Nanobody variants against a Death-on-curing protein from Bacillales

Target sequence: MNYISEQDIVRINAYVIEKYSPGEQKGINSYKELDSARNRPKQSLFGKDAYPTLFTKCATLCHSLIKNHPFYNANKRTALWSLIYMLRINGYKLTASEETVEEMILFIAQRDDKTINLQEHIQFISEWIERHTEKQIRS

Starting nanobody sequence: QVQLAESGGGLVQPGGSLRLSCSASGGSFELYDVGWYRQAPGKQRELVASISYLGSGGTNYADSVKGRFTISRDNVEKRVYLEMNNLKPEDTAVYYCNAKKGSKSYWGQGTQVTVSS

Structure prediction before any mutation:
């Protein structure tokens, strides 16, 4: 299991701002919230991996980056590209269209976590990621 | 944007059963909460049953139909079903499917259910 680093996420934030919203402030607004989001996929619960599959790890990373708002700007786009990158370094490619992925990212951002079972919500996101992901074929 | 089409309505005797189907097209159906509503002539549209994007863990029923009706969904086929058992004359209405995501809400055209001797 290859994990995305904090430095990778920070680089992604700078990249997506430069590409999609130049002029917006780059960088970390809350180091605590970024550290929390980056480490959530590695959490253990009762001595076991709390998120045992690549897809549950990616789901919690993406959800935390969107909800924790660790950056000044572009938290949703940073979450999307961090998801893509974490899948890639584990040999997987997200296959959904850009529009379909954006719908999912907005869905996560807009859903009030207080009105749902968060464990089931993360599982739903994980299953969505798995359905829209293929093992990368080397060329 | 989601487009919805209801089917499965009809005429049935009291005590009978019907299965309504709501077929969805467009958009990302799996992200929507879906409800069945009904409207009898001269009355307000009322919620009958709802099912969240989480499926069976997120169902809710009006008291008048609890134990008789069952809502379910199939995200692969993009359908929501309402199994209606032990039908009563007071269940006579046009039944509508509604899909909600955030502030967006979409309705089907409705299907008539008539429960009569």
């Amino acid at each position: 299991m290859n994990y995305i680093s904090e430095q990778d996420i920070v680089r992604i934030n700078a990249y997506v701002i430069e590409k999609y919203s130049p002029g917006e402030q780059k960088g970390i607004n809350s180091y605590k919230e970024l550290d929390s989001a980056r480490n959530r996929p590695k959490q253990s619960l009762f001595g076991k991996d709390a998120y045992p599959t690549l897809f549950t790890k990616c789901a919690t990373l993406c959800h935390s980056l969107i909800k924790n708002h660790p950056f000044y700007n572009a938290n949703k786009r940073t979450a999307l590209w961090s998801l893509i990158y974490m899948l890639r370094i584990n040999g997987y490619k997200l296959t959904a269209s850009e529009e379909t992925v954006e719908e999912m990212i907005l869905f996560i951002a807009q859903r009030d976590d207080k009105t749902i079972n968060l464990q089931e919500h993360i599982q739903f996101i994980s299953e969505w990621i798995e359905r829209h992901t293929e093992k990368q074929i080397r060329s | 944007q989601v487009q919805l089409a209801e089917s499965g309505g009809g005429l049935v005797q009291p005590g009978g059963s019907l299965r309504l189907s709501c077929s969805a097209s467009g958009g990302s159906f799996e992200l929507y909460d879906v409800g069945w509503y009904r409207q009898a002539p001269g009355k307000q549209r009322e919620l009958v049953a709802s099912i969240s994007y989480l499926g069976s863990g997120g169902t809710n029923y009006a008291d008048s139909v609890k134990g008789r009706f069952t809502i379910s969904r199939d995200n692969v086929e993009k359908r929501v079903y309402l199994e209606m058992n032990n039908l009563k004359p007071e269940d006579t209405a046009v039944y509508y499917c509604n899909a909600k995501k955030g502030s967006k809400s979409y309705w089907g055209q409705g299907t008539q259910v008539t429960v009569s001797s």

The site is mostly helical and combines the target's hydrophobic Met104, Phe107, Phe124 and Trp128 with its polar or charged Glu103, Gln110, Arg111, Glu120, His121, Arg131 and His132. The nanobody initially engages it through Ser28, Leu31 and Asp33 in CDR1, Tyr53 and Leu54 in CDR2, and Lys101 in CDR3. Numbering runs sequentially along each chain rather than by an antibody scheme. All structures and binding effects described here are computed, not measured in a laboratory. Each variant mutates the nanobody and is compared with the parent, the best design up to that point.

Leu31Met/Tyr53Phe is predicted to diminish binding sharply. In the parent, Leu31 lies against the target's Glu103, Met104, Phe107 and Phe124, while Tyr53 contacts its Phe107, Arg111, His121 and Phe124 and hydrogen bonds to His121. The variant cannot be placed reliably on the target, and the effects of the two mutations cannot be separated.

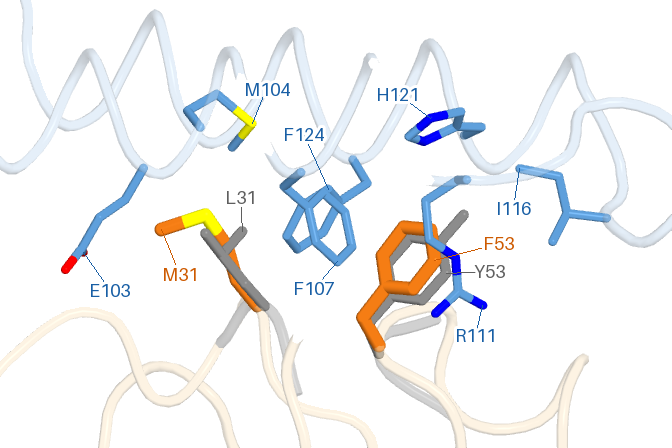
Leu31Met/Tyr53Phe near the target's Met104, Phe107, His121 and Phe124, with old side chains in gray, new ones in orange and target residues in blue. In every panel, a dashed line is a polar contact in that particular model; the discussion ignores those that don't recur across predictions.

Tyr53Phe alone is predicted to bind far more weakly, again without a dependable binding geometry. Phenylalanine keeps the ring and lacks only the hydroxyl, which suggests that the hydrogen bond to the target's His121 matters greatly.

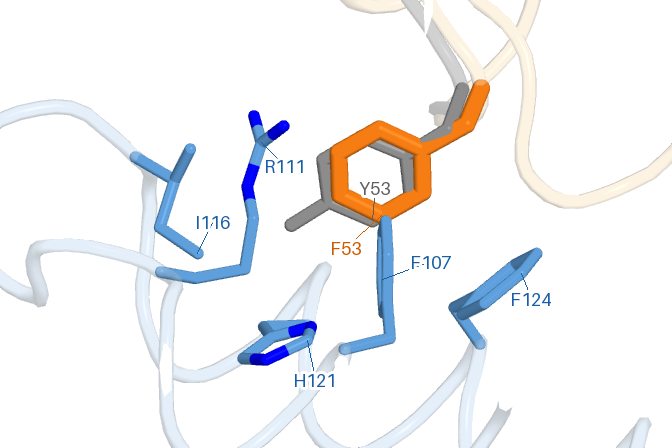
Tyr53Phe with the target's Phe107, Arg111, His121 and Phe124.

With Tyr53Leu/Leu54Ile, predicted binding is greatly reduced. The variant removes the ring and hydroxyl at position 53 and reshapes Leu54, which rests on the target's Glu120 and Phe124 in the parent. No trustworthy complex emerges to show what the new side chains do.

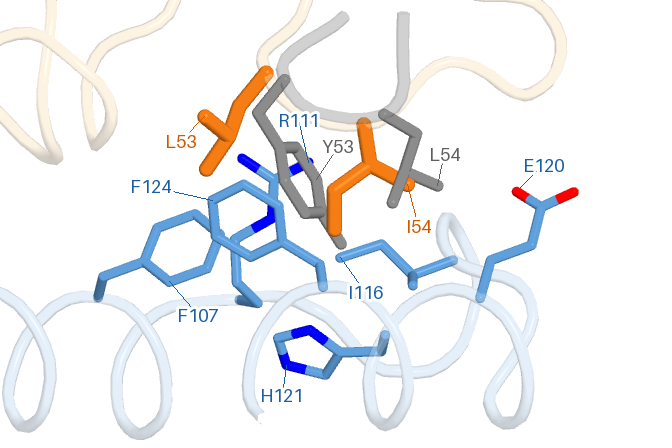
Tyr53Leu/Leu54Ile with the target's Phe107, Arg111, Glu120, His121 and Phe124.

Lys101Arg is expected to enhance affinity. Lysine lies against the target's Phe107; arginine keeps that contact and also packs against the target's Glu103, forming a salt bridge with it. Its longer reach and flat, charged tip plausibly suit an acid positioned beside an aromatic ring. This variant becomes the parent.

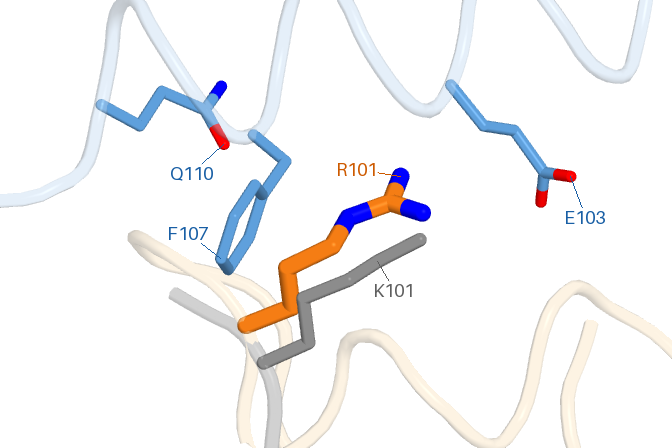
Lys101Arg with the target's Glu103, Phe107 and Gln110.

Gly27Ala/Leu54Phe is predicted to be very harmful. Alanine, like the glycine before it, only grazes the target's Glu103. Phe54 stays on the target's Glu120 but loses leucine's contact with Phe124. A rigid ring may fit poorly here, although neither mutation is tested alone.

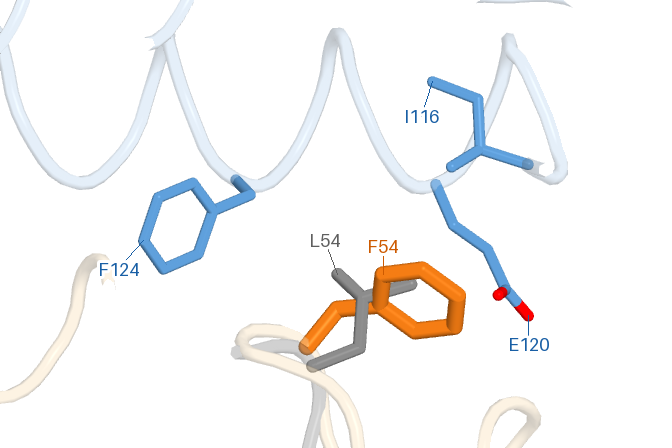
Leu54Phe with the target's Ile116, Glu120 and Phe124.

Leu31Val/Ser103Tyr is predicted to boost binding. The smaller Val31 keeps the target's Phe107 and Phe124 while releasing Glu103 and Met104. Nanobody Tyr103 lies against the target's Gln110, where serine had no lasting contact. Elsewhere in CDR1, Glu30 gains a salt bridge to the target's Arg131, and Tyr32 a hydrogen bond to its Glu103. Valine may let the loop settle differently while tyrosine widens the interface, but the gain belongs to the pair. Both mutations are carried forward.

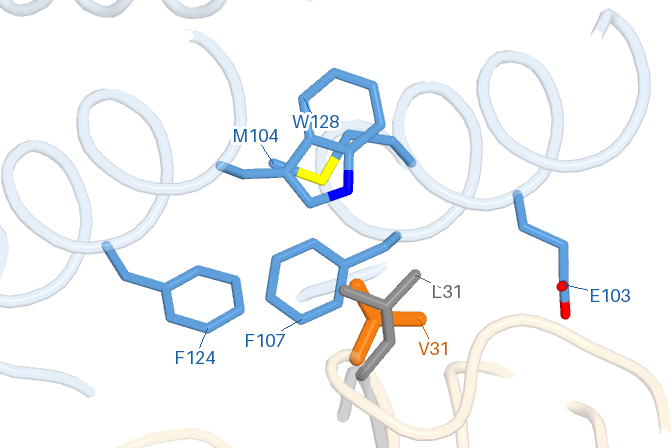
Leu31Val with the target's Glu103, Met104, Phe107, Phe124 and Trp128.

Gly102Ile is expected to reduce affinity substantially. Isoleucine packs against the target's Gln110, which glycine only brushes, and nanobody Arg101 gains a hydrogen bond to the same residue. These added contacts do not explain the loss. CDR3 may need the backbone freedom or small size of glycine at this point.

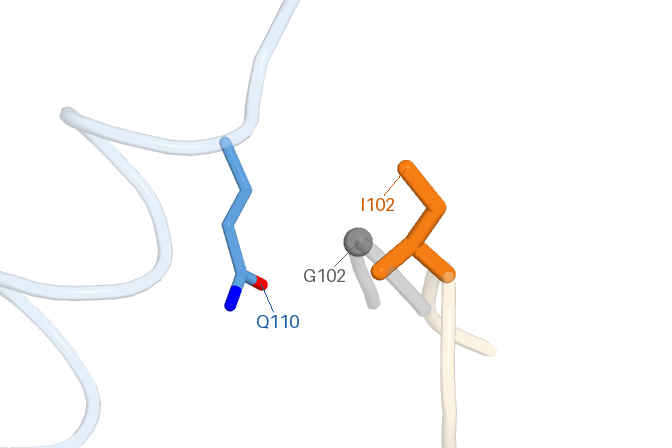
Gly102Ile beside the target's Gln110.

Predicted binding is strongly reduced by Glu30Tyr/Arg101Tyr. Tyr30 retains the packing and hydrogen bond to the target's Trp128 and adds contact with Phe124, but cannot replace the salt bridge to Arg131. Tyr101 lies against the target's Glu103 and Phe107 without arginine's salt bridge. Aromatic contact apparently does not compensate for the lost charge pairing, though the share of each mutation is unknown.

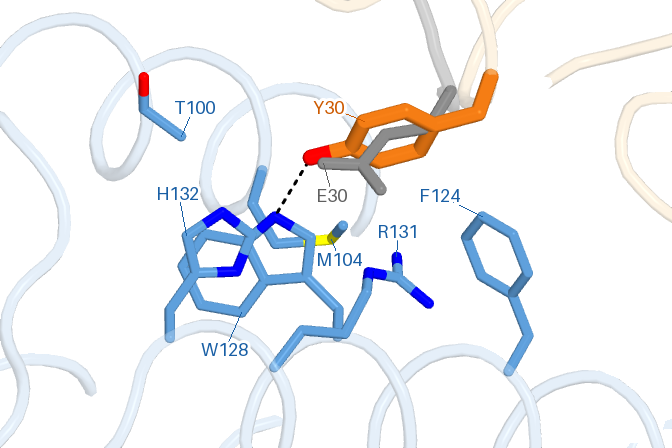
Glu30Tyr with the target's Phe124, Trp128, Arg131 and His132.

Leu54Val/Tyr103Ser is predicted to bind more weakly. The shorter Val54 hardly reaches the target's Glu120 and leaves Phe124, while the return to serine at nanobody position 103 gives up the packing on the target's Gln110. Both mutations shrink the contact surface, and either could account for the decline.

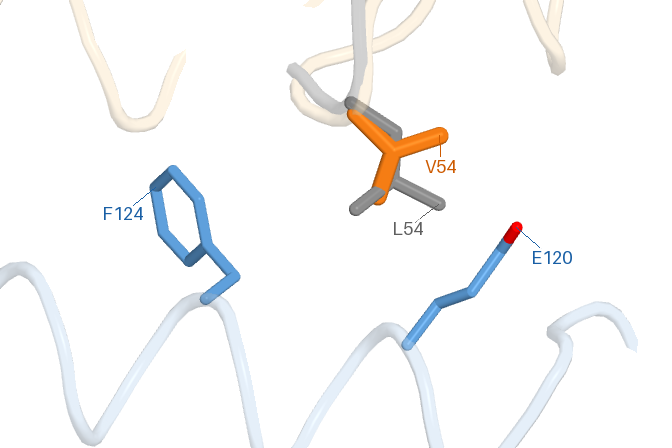
Leu54Val with the target's Glu120 and Phe124.

Tyr53Val/Tyr103Arg is predicted to diminish binding severely. Val53 still touches the target's Phe107 and Phe124 but no longer Arg111 or His121. Nanobody Arg103 finds no stable partner in place of the target's Gln110, and Arg101 loses its salt bridge to the target's Glu103. New backbone hydrogen bonds from nanobody Gly55 and Ser56 to the target's Glu120 evidently fail to offset these losses.

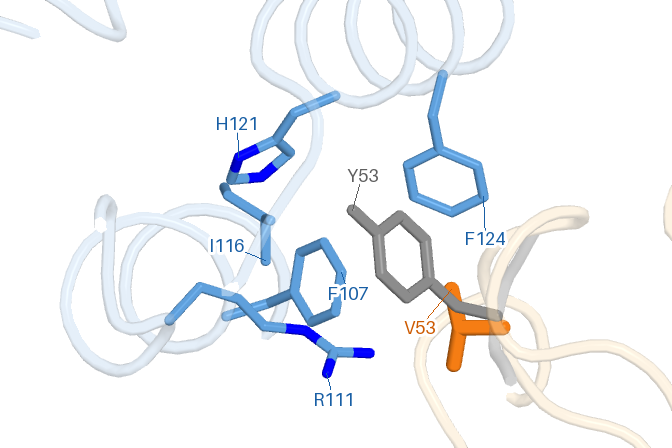
Tyr53Val with the target's Phe107, Arg111, His121 and Phe124.

On its own, Tyr53Leu is predicted to be highly harmful. Leucine maintains the hydrophobic contacts with the target's Phe107 and Phe124 but gives up Arg111 and His121, including the hydrogen bond. CDR1 picks up contacts with the target's Thr100, Glu103 and His132, yet these seem a poor substitute for tyrosine's reach to the polar residues.

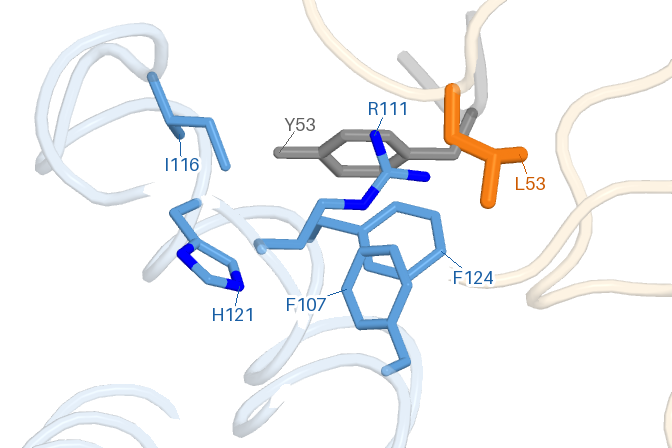
Tyr53Leu with the target's Phe107, Arg111, His121 and Phe124.

For Tyr53Trp, predicted binding is much reduced, and the nanobody's placement becomes uncertain. Tryptophan is aromatic and can donate a hydrogen bond, but it is wider than tyrosine and holds its donor in a different place. It probably does not fit the space between the target's Phe107, Arg111, His121 and Phe124.

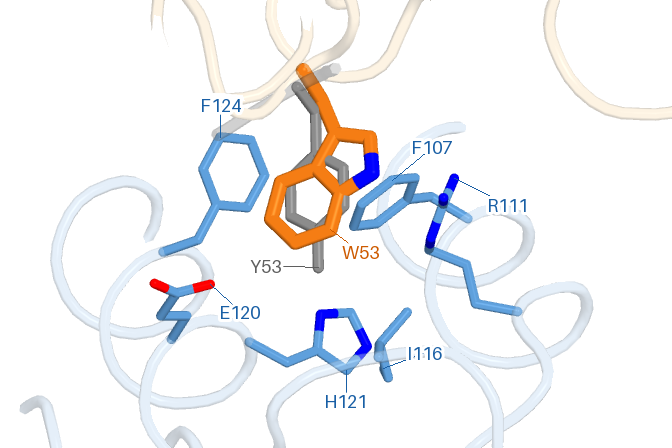
Tyr53Trp with the target's Phe107, Arg111, Glu120, His121 and Phe124.

Gly27Leu/Gly102Leu is expected to reduce affinity by a wide margin. Position 27 remains at the fringe of the target's Glu103. Leu102 packs on the target's Gln110, and nanobody Arg101 gains a hydrogen bond to Gln110 while losing its contact with Phe107. The resemblance to Gly102Ile suggests that bulk at position 102 disturbs CDR3.

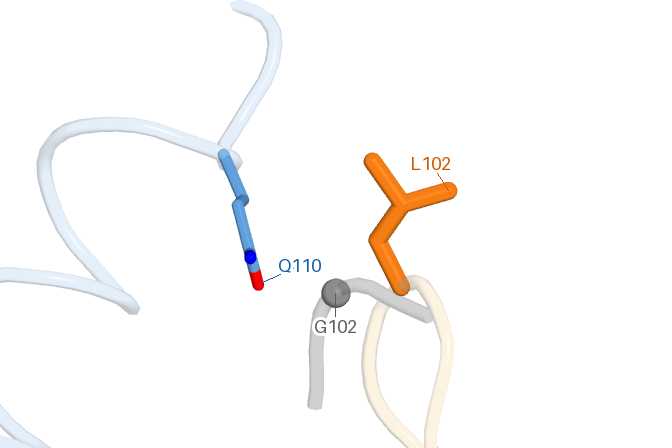
Gly102Leu beside the target's Gln110.

Tyr53Thr is predicted to bind much more weakly. Threonine touches the target's Phe107 and hydrogen bonds to Arg111, but loses His121 and Phe124. Neighboring contacts rearrange too: nanobody Glu30 loses its hydrogen bond to the target's Trp128, and Arg101 comes off the target's Phe107. A hydroxyl on so short a side chain appears unable to do the work of tyrosine.

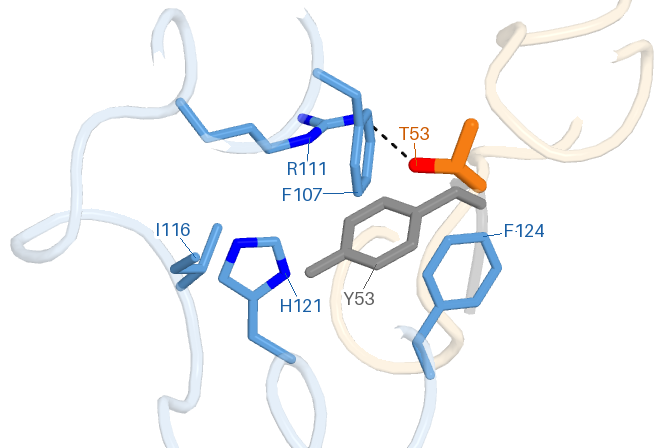
Tyr53Thr with the target's Phe107, Arg111, His121 and Phe124.

With Gly27Leu/Gly57Thr, predicted binding is improved. Leu27 skims the target's Glu103 much as glycine does, and Thr57 comes just within reach of the target's Glu120, where glycine had no steady contact. Such marginal contacts do not explain the gain. Replacing flexible glycines may steady CDR1 and CDR2, but neither mutation is isolated. The variant becomes the parent, and its tolerance of Leu27 points further to Leu102 as the problem in Gly27Leu/Gly102Leu.

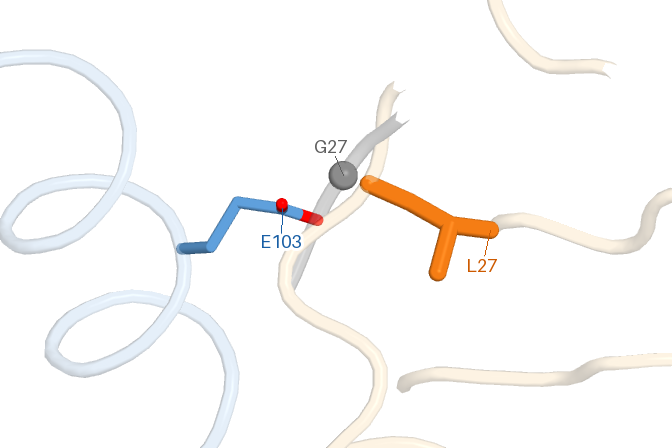
Gly27Leu beside the target's Glu103.

Val31Leu/Arg101Lys, which restores two starting residues, is predicted to diminish binding markedly. Leu31 regains the target's Glu103 and Met104. Lys101 keeps both the Phe107 contact and the salt bridge to the target's Glu103, but not arginine's packing against that acid. Nanobody Tyr32 loses its hydrogen bond to Glu103, and Ser28 trades its packing and backbone hydrogen bond there for a different hydrogen bond. Thr57 engages the target's Glu120 more closely, to no net benefit. The whole arrangement around the target's Glu103 therefore seems to matter more than the salt bridge alone.

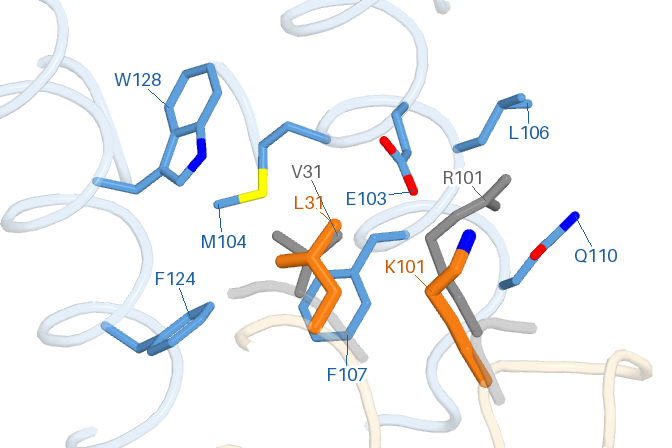
Val31Leu/Arg101Lys with the target's Glu103, Met104, Phe107 and Phe124.

A large reduction in affinity is expected for Tyr53Gln/Leu54Phe. Gln53 packs on the target's Phe107 and Phe124 and hydrogen bonds to Arg111 and His121, although it lacks tyrosine's packing against the latter pair. Phe54 extends from the target's Glu120 to Ile116 and His121. In CDR3, Tyr103 loses its hold on the target's Gln110, and Arg101 stops packing on the target's Glu103. A hydrogen bond to His121 is thus not sufficient in this variant, though either mutation could be responsible.

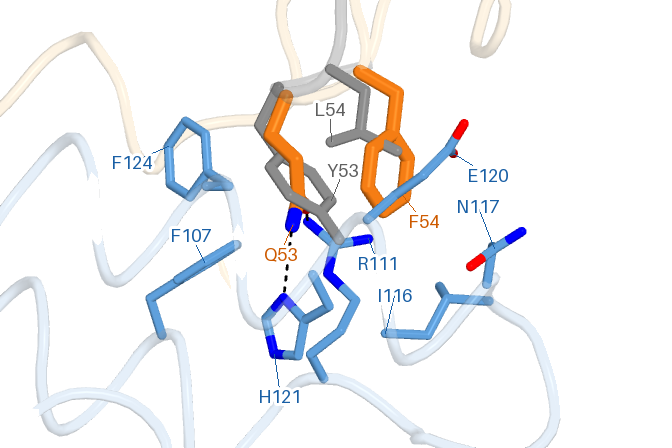
Tyr53Gln/Leu54Phe with the target's Phe107, Arg111, Ile116, Glu120, His121 and Phe124.

The best design overall carries Gly27Leu/Leu31Val/Gly57Thr/Lys101Arg/Ser103Tyr. It is predicted to bind far more tightly than the starting nanobody, and its interface is modelled with confidence.

Final nanobody sequence: QVQLAESGGGLVQPGGSLRLSCSASGLSFEVYDVGWYRQAPGKQRELVASISYLGSTGTNYADSVKGRFTISRDNVEKRVYLEMNNLKPEDTAVYYCNAKRGYKSYWGQGTQVTVSS

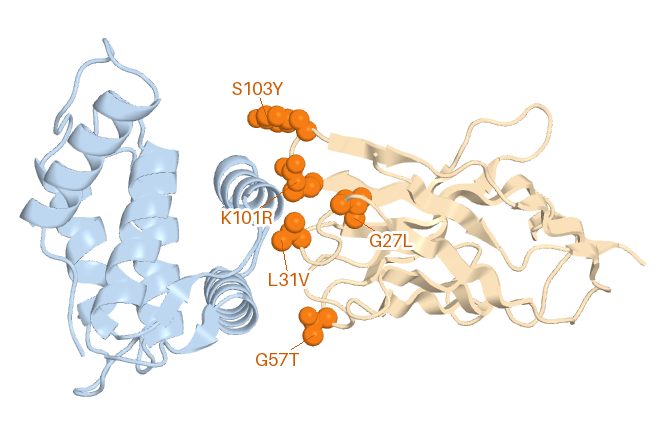
The final complex, with the target in pale blue, the nanobody in pale orange and side chains that differ from the start as orange spheres.

Against this target, the predictions most clearly favor tyrosine at nanobody position 53, where a ring packs among the target's Phe107, Arg111, His121 and Phe124 and a hydroxyl can reach His121. Every variant that replaces it fares far worse. Beside it, they favor a compact hydrophobic Val31 on the target's Phe107 and Phe124, and Leu54 against its Glu120, although both positions are varied only alongside others.

Around this core, the predictions favor complementary charge and hydrogen bonding. Nanobody Arg101 pairs with the target's Glu103 while lying on Phe107, and Ser28 and Tyr32 hydrogen bond to the same acid. The nanobody's acidic Glu30 and Asp33 meet the target's Arg131 and Arg111, respectively, with Glu30 also bonding to Trp128 and His132. At the edge, nanobody Tyr103 covers the target's Gln110, and Leu27 and Thr57 are favored as a pair despite little direct contact. The changes to avoid, on these predictions, are replacing Tyr53, putting a bulky side chain in place of Gly102, and exchanging the charged Glu30 and Arg101 together for aromatic residues.